Researcher: The binder covers a mostly helical face of the cobalamin biosynthesis protein CbiX. The target sequence is: MPAKKKTGVLLVTHGSKLKEANWSMFPIVRELRRRLGNDCIAPCFMELGRPDIPTAVQKLICRGCNHLFVHAFFLVPGKHLQNDIPSIVKEALKDHRGVSFEIGDAMFTDPGLTDLVEQRLSHLLAGDNAIG

The starting nanobody, our first working design, is: QVQLQESGGGSVQAGGSLRLSCVASGSGVTPVLMDWYRQAPGKQRELVAGIDINGNPDYGDFVKGRFTISRDNAKNTVYLQMDSLKPEDTAVYYCAALAVDESGDWDIYWGHGTQVTVSS

In silico complex, binder last:
């Protein structure tokens, strides 16, 4: 029987020794799940935070996901995005032959990032006094 | 293991105010995000407001400045001040918390809900 495609999302950050910084991901997870109507969106950390990538992969598999989209909160496509994350995900999937994955592009290639930065700079350059 | 207890619901006339409270209890967990949702009969549950551990609020579109969310991290309590209430605000209001345990695992916990009724 062909399995219905169910895509889970891994939201990957590097992680920080400061656990409160790691917790800043959770409002993003809540909003993405709500806005996209998809409960198969999980945060994870390469280092210094929990859950790690293998744990988040297993959680999504347990929810029935057979395809994983990896979105890394990395601005540039460095070694973590090009090498480390693909290797970690592939190893975590070695015993799950029916599960595929793909990795999204680095965030700096998205014109929306420039729009966000422009919005913040426009408020700063206008003297930040328009809001009362 | 996390228990959420809402309070402050009740009946009020249109134009009135209510303040909801929700206390999160349970050892070894930190509620990093606390939300209020509401559900009227026959409607889908919708986000009213949320607030993260740093005090940054987020509001549903229908709030239009009438509600204010706040939290007290020392008491693990979230508050929803509801002003200028309208009959369409009548619903069961649910507290929800995204909480992390000592090992860094997380889950979403829900309260039992508190009824808010606004009479015209």
């Amino acid at each position: 029987m062909p399995a219905k495609k169910k895509t889970g999302v891994l939201l990957v950050t590097h992680g920080s020794k400061l656990k409160e910084a790691n917790w800043s991901m959770f409002p993003i997870v809540r909003e993405l799940r709500r806005r996209l109507g998809n409960d198969c969106i999980a945060p994870c950390f390469m280092e210094l935070g929990r859950p790690d990538i293998p744990t988040a992969v297993q959680k999504l598999i347990c929810r029935g996901c057979n395809h994983l989209f990896v979105h890394a909160f990395f601005l540039v496509p460095g070694k973590h995005l090009q090498n480390d994350i693909p290797s970690i995900v592939k190893e975590a999937l070695k015993d799950h032959r029916g599960v595929s994955f793909e990795i999204g592009d680095a965030m700096f290639t998205d014109p929306g990032l420039t729009d966000l930065v422009e919005q913040r700079l426009s408020h700063l350059l206008a003297g930040d006094n328009a809001i009362g | 293991q996390v228990q959420l207890q809402e309070s402050g619901g009740g009946s009020v006339q249109a134009g009135g105010s209510l303040r909801l409270s929700c206390v999160a209890s349970g050892s070894g967990v930190t509620p990093v995000l606390m939300d209020w949702y509401r559900q009227a009969p026959g409607k889908q549950r919708e986000l009213v407001a949320g607030i993260d551990i740093n005090g940054n609020p987020d509001y549903g579109d229908f709030v239009k400045g009438r509600f204010t969310i706040s939290r007290d991290n020392a008491k693990n309590t979230v508050y929803l001040q509801m002003d200028s209430l309208k009959p369409e605000d009548t619903a069961v209001y649910y507290c929800a918390a995204l909480a992390v345990d000592e090992s860094g695992d997380w889950d979403i916990y829900w309260g039992h809900g508190t009824q808010v009724t606004v009479s015209s």

Modeller: All structures and binding effects here are predicted, not measured. Numbering is sequential along each chain, without an antibody scheme, and residues are the binder's unless marked as the target's.

Researcher: Does phenylalanine in place of Leu98, in CDR3, improve binding?

Modeller: No, predicted binding stays about the same. Leucine touches target Phe26, and the ring also reaches target Val29 and Arg30. Trp106 gains contacts while Thr30 loses target Trp23, so the changes may offset each other. Leucine stays.

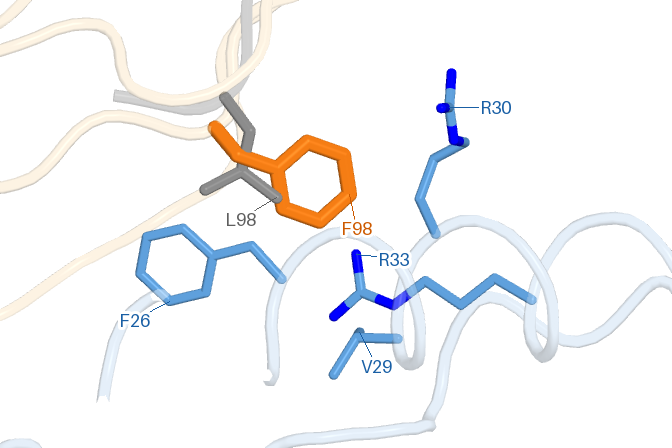
Phenylalanine (orange) in place of Leu98 (gray), with target Phe26, Val29, Arg30 and Arg33 (blue). Here and below, any dashes link polar atoms that lie close in one sampled model; the description keeps to bonds found in a majority of the models.

Researcher: Suppose CDR3 has glutamine in place of Ser103. Is the binder poorer?

Modeller: Yes, it is predicted to be poorer. Serine makes a backbone hydrogen bond to target Arg50, whereas the variant has no reliable placement. A backbone contact does not explain that side-chain preference. Serine stays.

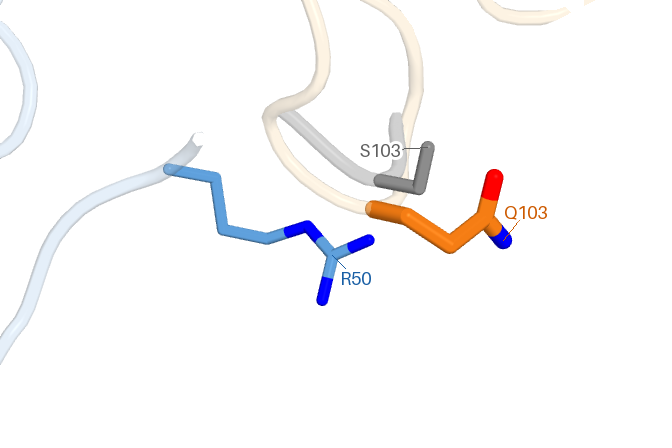
Glutamine in place of Ser103, with target Arg50.

Researcher: Verdict on phenylalanine in place of Leu33, in CDR1, with histidine in place of Ser103?

Modeller: Strongly detrimental in the prediction, so both are dropped. Leu33 rests against target Arg30, and a rigid ring might crowd it, but the variant's placement is uncertain and neither mutation is isolated.

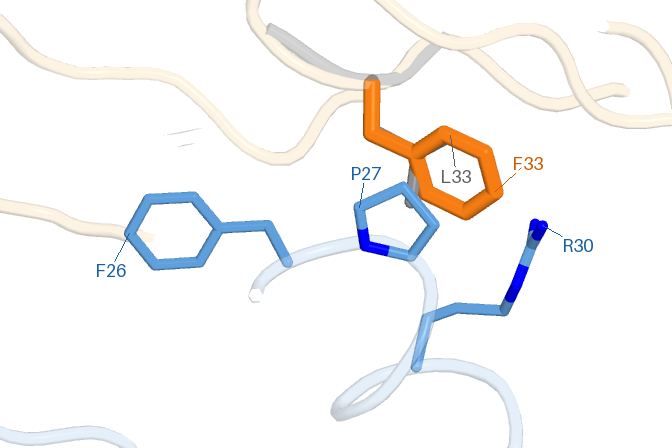
Phenylalanine in place of Leu33, overlaid on the earlier pose, with target Phe26, Pro27 and Arg30.

Researcher: Tyrosine in place of both Asp58, in CDR2, and Val100, in CDR3, would impair recognition. True?

Modeller: Not true; predicted recognition improves. Val100 touches target Trp23 and Phe26, while Tyr100 spans target Phe26 and Arg50 and hydrogen-bonds to the latter's backbone. Tyr58 trades a salt bridge to target Arg30 for packing and a hydrogen bond, removing a negative charge near target Glu31. Either could help, and both enter the working design.

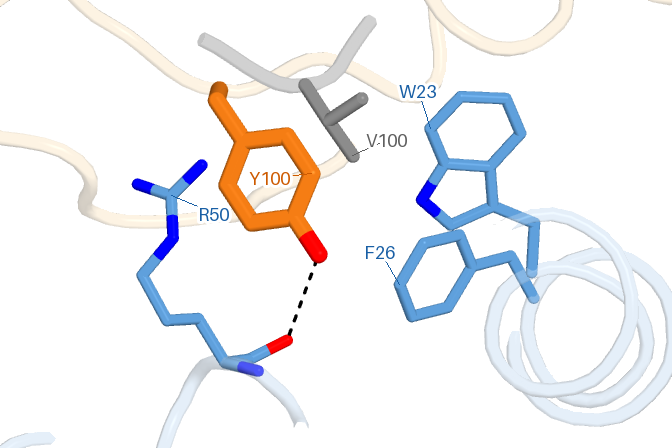
Tyrosine in place of Val100, with target Trp23, Phe26 and Arg50.

Researcher: Does threonine in place of Pro57, with tyrosine in place of Trp106, improve binding?

Modeller: No, predicted binding is far worse. Position 57, in CDR2, makes no lasting contact either way. In CDR3, Tyr106 keeps target Phe26, Pro43 and Pro51 and gains a backbone bond to target Lys59, but loses target Val29. Asp107 also loses its salt bridge to target Arg33. The smaller ring or the loss of proline's rigidity may be responsible. Neither is kept.

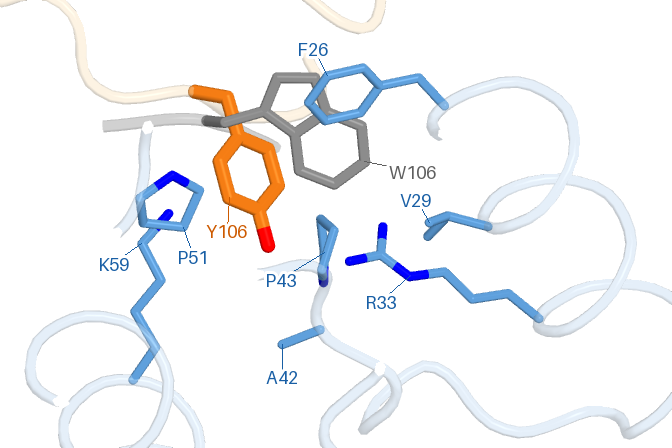
Tyrosine in place of Trp106, with target Phe26, Val29, Pro43, Pro51 and Lys59.

Researcher: Suppose we have threonine in place of Val32, glutamine in place of Asn54 and histidine in place of Tyr58. A poorer binder?

Modeller: Yes, poorer as modelled, so none stays. Thr32, in CDR1, keeps target Trp23 and adds target Phe26, while position 54, in CDR2, still only grazes target Glu20. His58 loses tyrosine's hold on target Arg30, a plausible but unisolated cause.

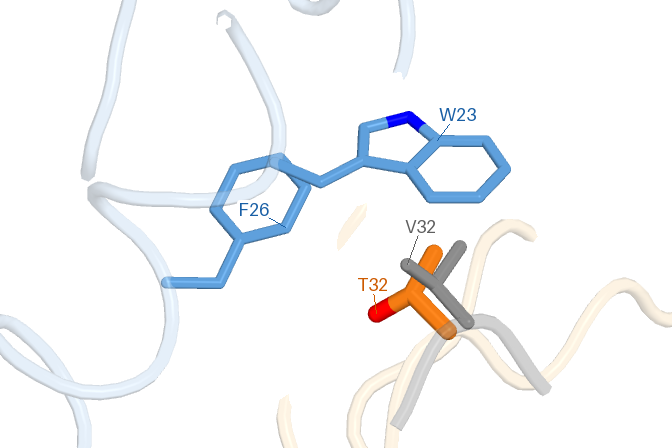
Threonine in place of Val32, with target Trp23 and Phe26.

Researcher: Verdict on phenylalanine in place of Asp52, in CDR2, with valine in place of Tyr100?

Modeller: Predicted to be very detrimental. Asp52 has no stable contact to lose, whereas valine cannot reproduce tyrosine's reach to target Arg50. Without a dependable pose, blame is uncertain. The working design stands.

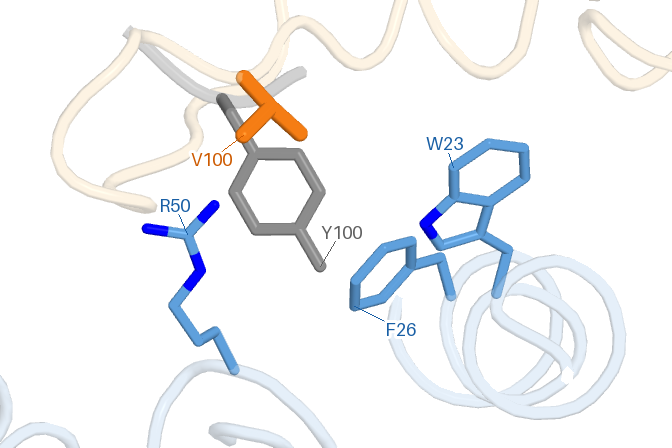
Valine in place of Tyr100, with target Trp23, Phe26 and Arg50.

Researcher: Tryptophan in place of Leu98 would impair recognition. True?

Modeller: True, predicted recognition suffers. Tryptophan keeps target Arg30 but exchanges target Phe26 for Arg33, and Ile108 loses both arginines. The double ring may be too bulky here, so leucine remains.

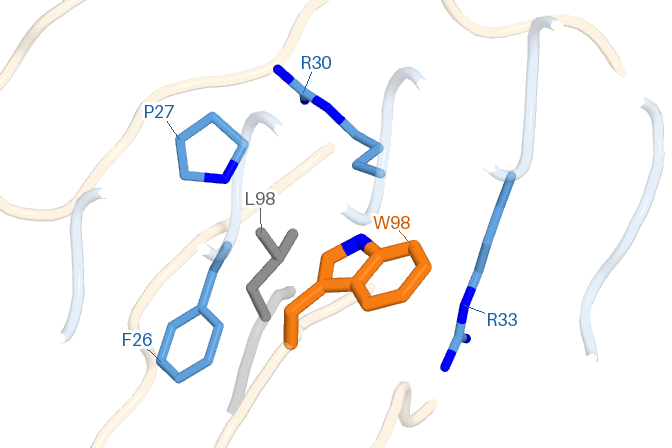
Tryptophan in place of Leu98, with target Phe26, Arg30 and Arg33.

Researcher: Does phenylalanine in place of Asp52, with aspartate in place of Tyr58, improve binding?

Modeller: No, computed binding is about level. Phe52 finds new packing on target Trp23, Ser24 and Pro27. Asp58 restores the salt bridge to target Arg30, along with the like charge near target Glu31. Losses elsewhere, including Asp105's salt bridge to target Lys59, may cancel the gains. The pair is not adopted.

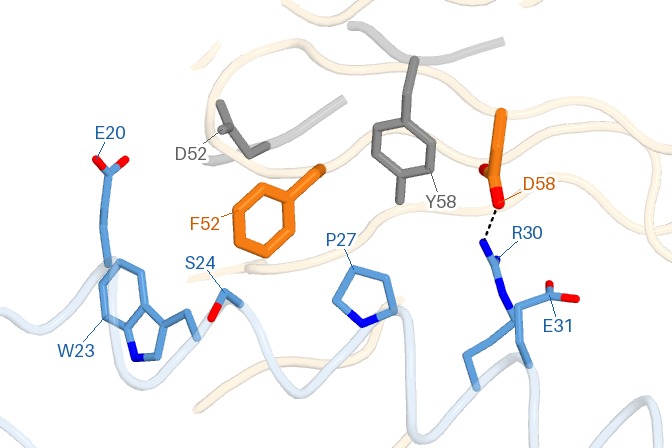
Phenylalanine in place of Asp52 and aspartate in place of Tyr58, with target Trp23, Pro27, Arg30 and Glu31.

Researcher: Suppose there is valine in place of Tyr100 and glycine in place of Ser103. Is that design poorer?

Modeller: Yes, far poorer by prediction, and it is discarded. No convincing pose emerges. Ser103 has no persistent contact in the working design, so losing tyrosine's grip on target Phe26 and Arg50 is suspect, though glycine could also loosen the loop.

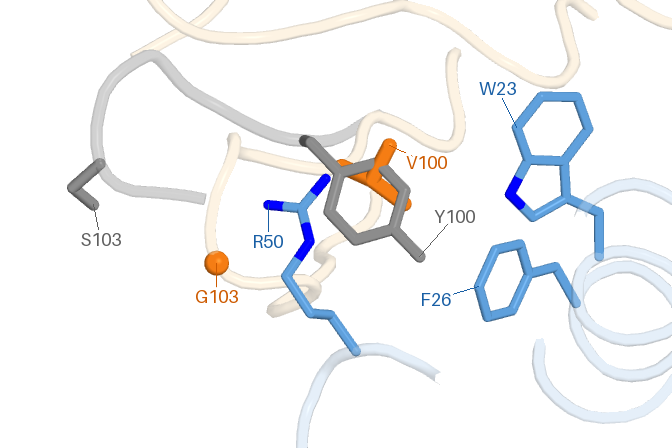
Valine in place of Tyr100 and glycine in place of Ser103, overlaid on the earlier pose, with target Trp23, Phe26 and Arg50.

Researcher: Verdict on aspartate in place of Tyr58, methionine in place of Leu98 and serine in place of Asp107?

Modeller: Beneficial, as predicted. Flexible methionine keeps target Phe26 and Arg30 and adds target Val29, while Asp58 pairs with that arginine's charge. Ser107, in CDR3, gives up salt bridges to target Arg33, Lys59 and Arg63, suggesting they are dispensable here. No mutation earns sole credit, and all three join the working design.

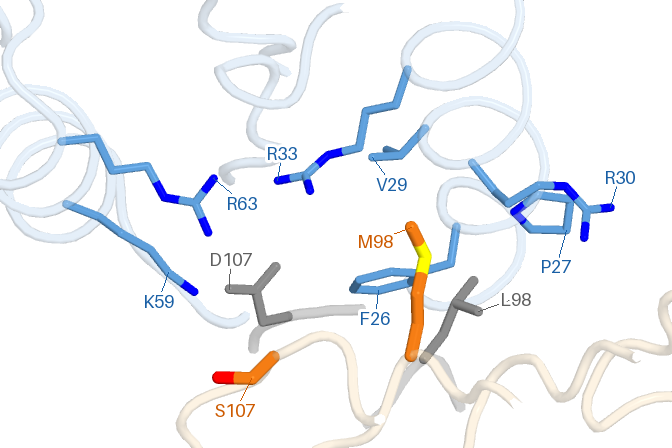
Methionine in place of Leu98 and serine in place of Asp107, with target Phe26, Val29, Arg30, Arg33, Lys59 and Arg63.

Researcher: Tyrosine in place of Asp35, in CDR1, would impair recognition. True?

Modeller: True, modelled recognition is severely impaired. Aspartate forms a salt bridge with target Arg30, and the variant has no trustworthy placement. Lost charge, added bulk or both could explain it. Aspartate stays.

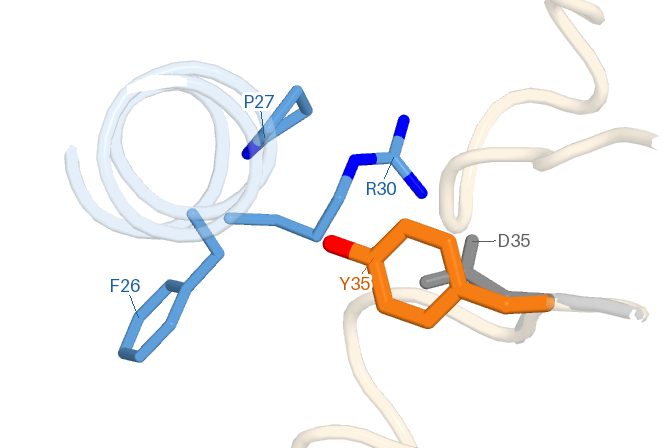
Tyrosine in place of Asp35, overlaid on the earlier pose, with target Phe26, Pro27 and Arg30.

Researcher: Does glycine in place of Ile108, in CDR3, improve binding?

Modeller: No, expected binding is far worse, and the pose becomes uncertain. Isoleucine only brushes target Arg33, so contacts do not explain this; it may support the loop's shape. It stays.

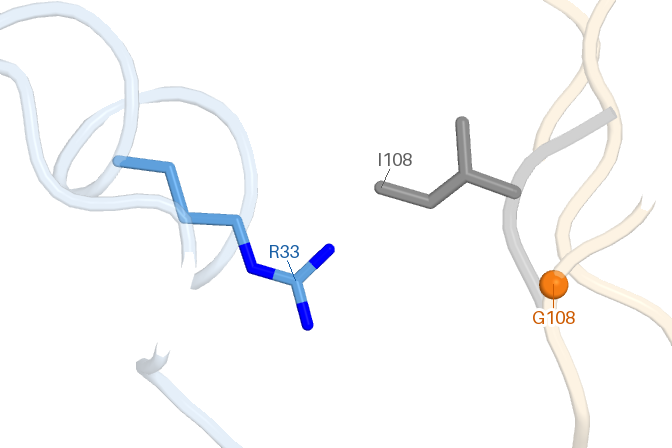
Glycine in place of Ile108, with target Arg33.

Researcher: Suppose we have glutamine in place of Asn54, isoleucine in place of Tyr100 and phenylalanine in place of Gly104. A poorer binder?

Modeller: Yes, much poorer in the prediction, with no settled pose. Asn54 and Gly104 only skim target Glu20 and Arg50, respectively. Isoleucine lacks tyrosine's ring and hydroxyl, and replacing glycine may strain CDR3. None is retained.

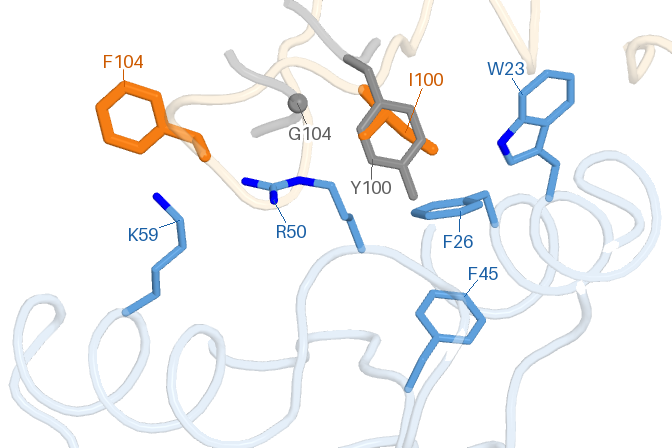
Isoleucine in place of Tyr100 and phenylalanine in place of Gly104, with target Trp23, Phe26 and Arg50.

Researcher: Verdict on isoleucine in place of Leu33, glutamate in place of Asp35 and tyrosine in place of Gly50?

Modeller: Highly detrimental as computed, so all are rejected. Leu33 lies against target Phe26, Pro27 and Arg30; Asp35 pairs with that arginine, and Gly50, in CDR2, grazes it. Altered branching, length and bulk may crowd this spot, but there is no reliable pose to check.

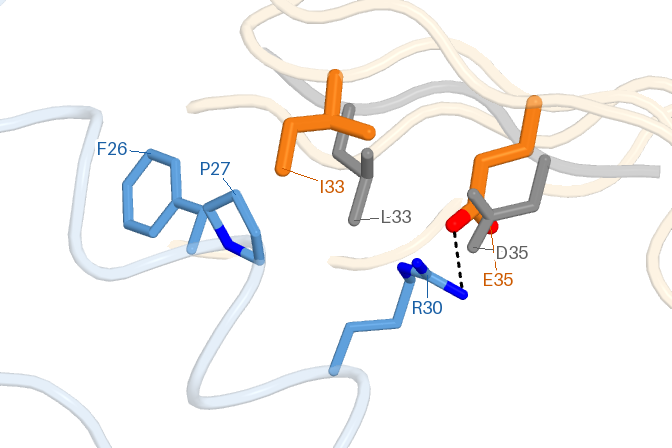
Isoleucine in place of Leu33 and glutamate in place of Asp35, with target Phe26, Pro27 and Arg30.

Researcher: Phenylalanine in place of Asp52, by itself, would impair recognition. True?

Modeller: Not true; predicted recognition improves. Aspartate hardly reaches target Pro27, whereas the ring covers target Glu20, Trp23, Ser24 and Pro27, probably burying more nonpolar surface. Tyr100 also gains a hydrogen bond to target Trp23. The mutation is kept, although its earlier appearances suggest the benefit depends on the surrounding residues.

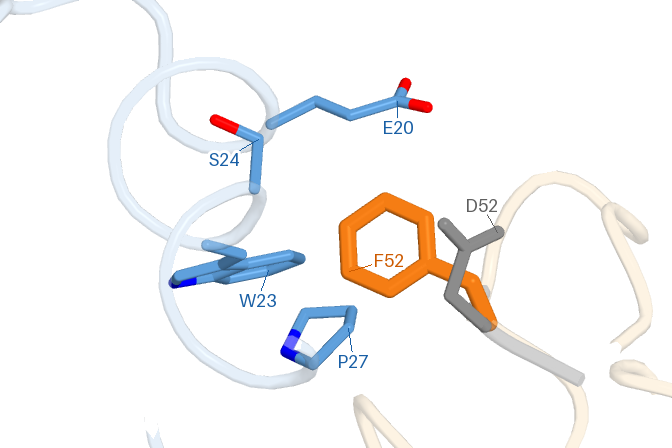
Phenylalanine in place of Asp52, with target Glu20, Trp23, Ser24 and Pro27.

Researcher: Which design is best overall?

Modeller: The one with Phe52, Met98, Tyr100 and Ser107, predicted to bind far better than the start, with a confidently modelled interface: QVQLQESGGGSVQAGGSLRLSCVASGSGVTPVLMDWYRQAPGKQRELVAGIFINGNPDYGDFVKGRFTISRDNAKNTVYLQMDSLKPEDTAVYYCAAMAYDESGDWSIYWGHGTQVTVSS

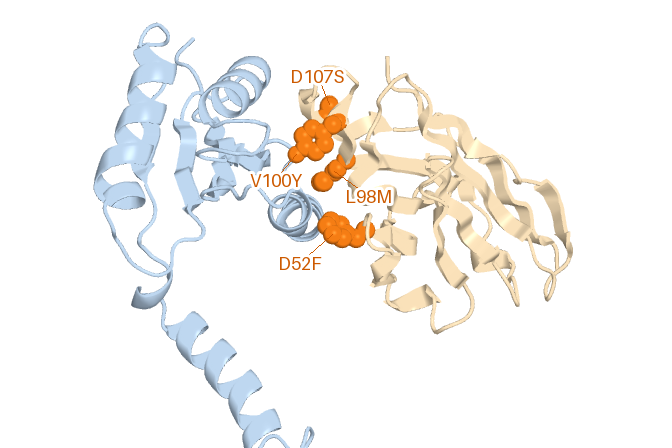
The final complex, with the target pale blue, the binder pale orange and side chains that differ from the start as orange spheres.

Researcher: What does this target want from a binder?

Modeller: The predictions favor nonpolar cover over target Trp23, Phe26 and Pro27, supplied by aromatic Phe52, Tyr100 and Trp106 alongside Val32, Leu33 and Met98. Tyrosine at 100 also offers a hydrogen bond to the backbone of target Arg50. Target Arg30 suits a short acid at 35, while aspartate and tyrosine both appear at 58 in improved designs.

They disfavor tyrosine at 35, tryptophan at 98, glutamine at 103 and glycine at 108. Designs replacing Tyr100 or Trp106 also fare badly, though always with other mutations present.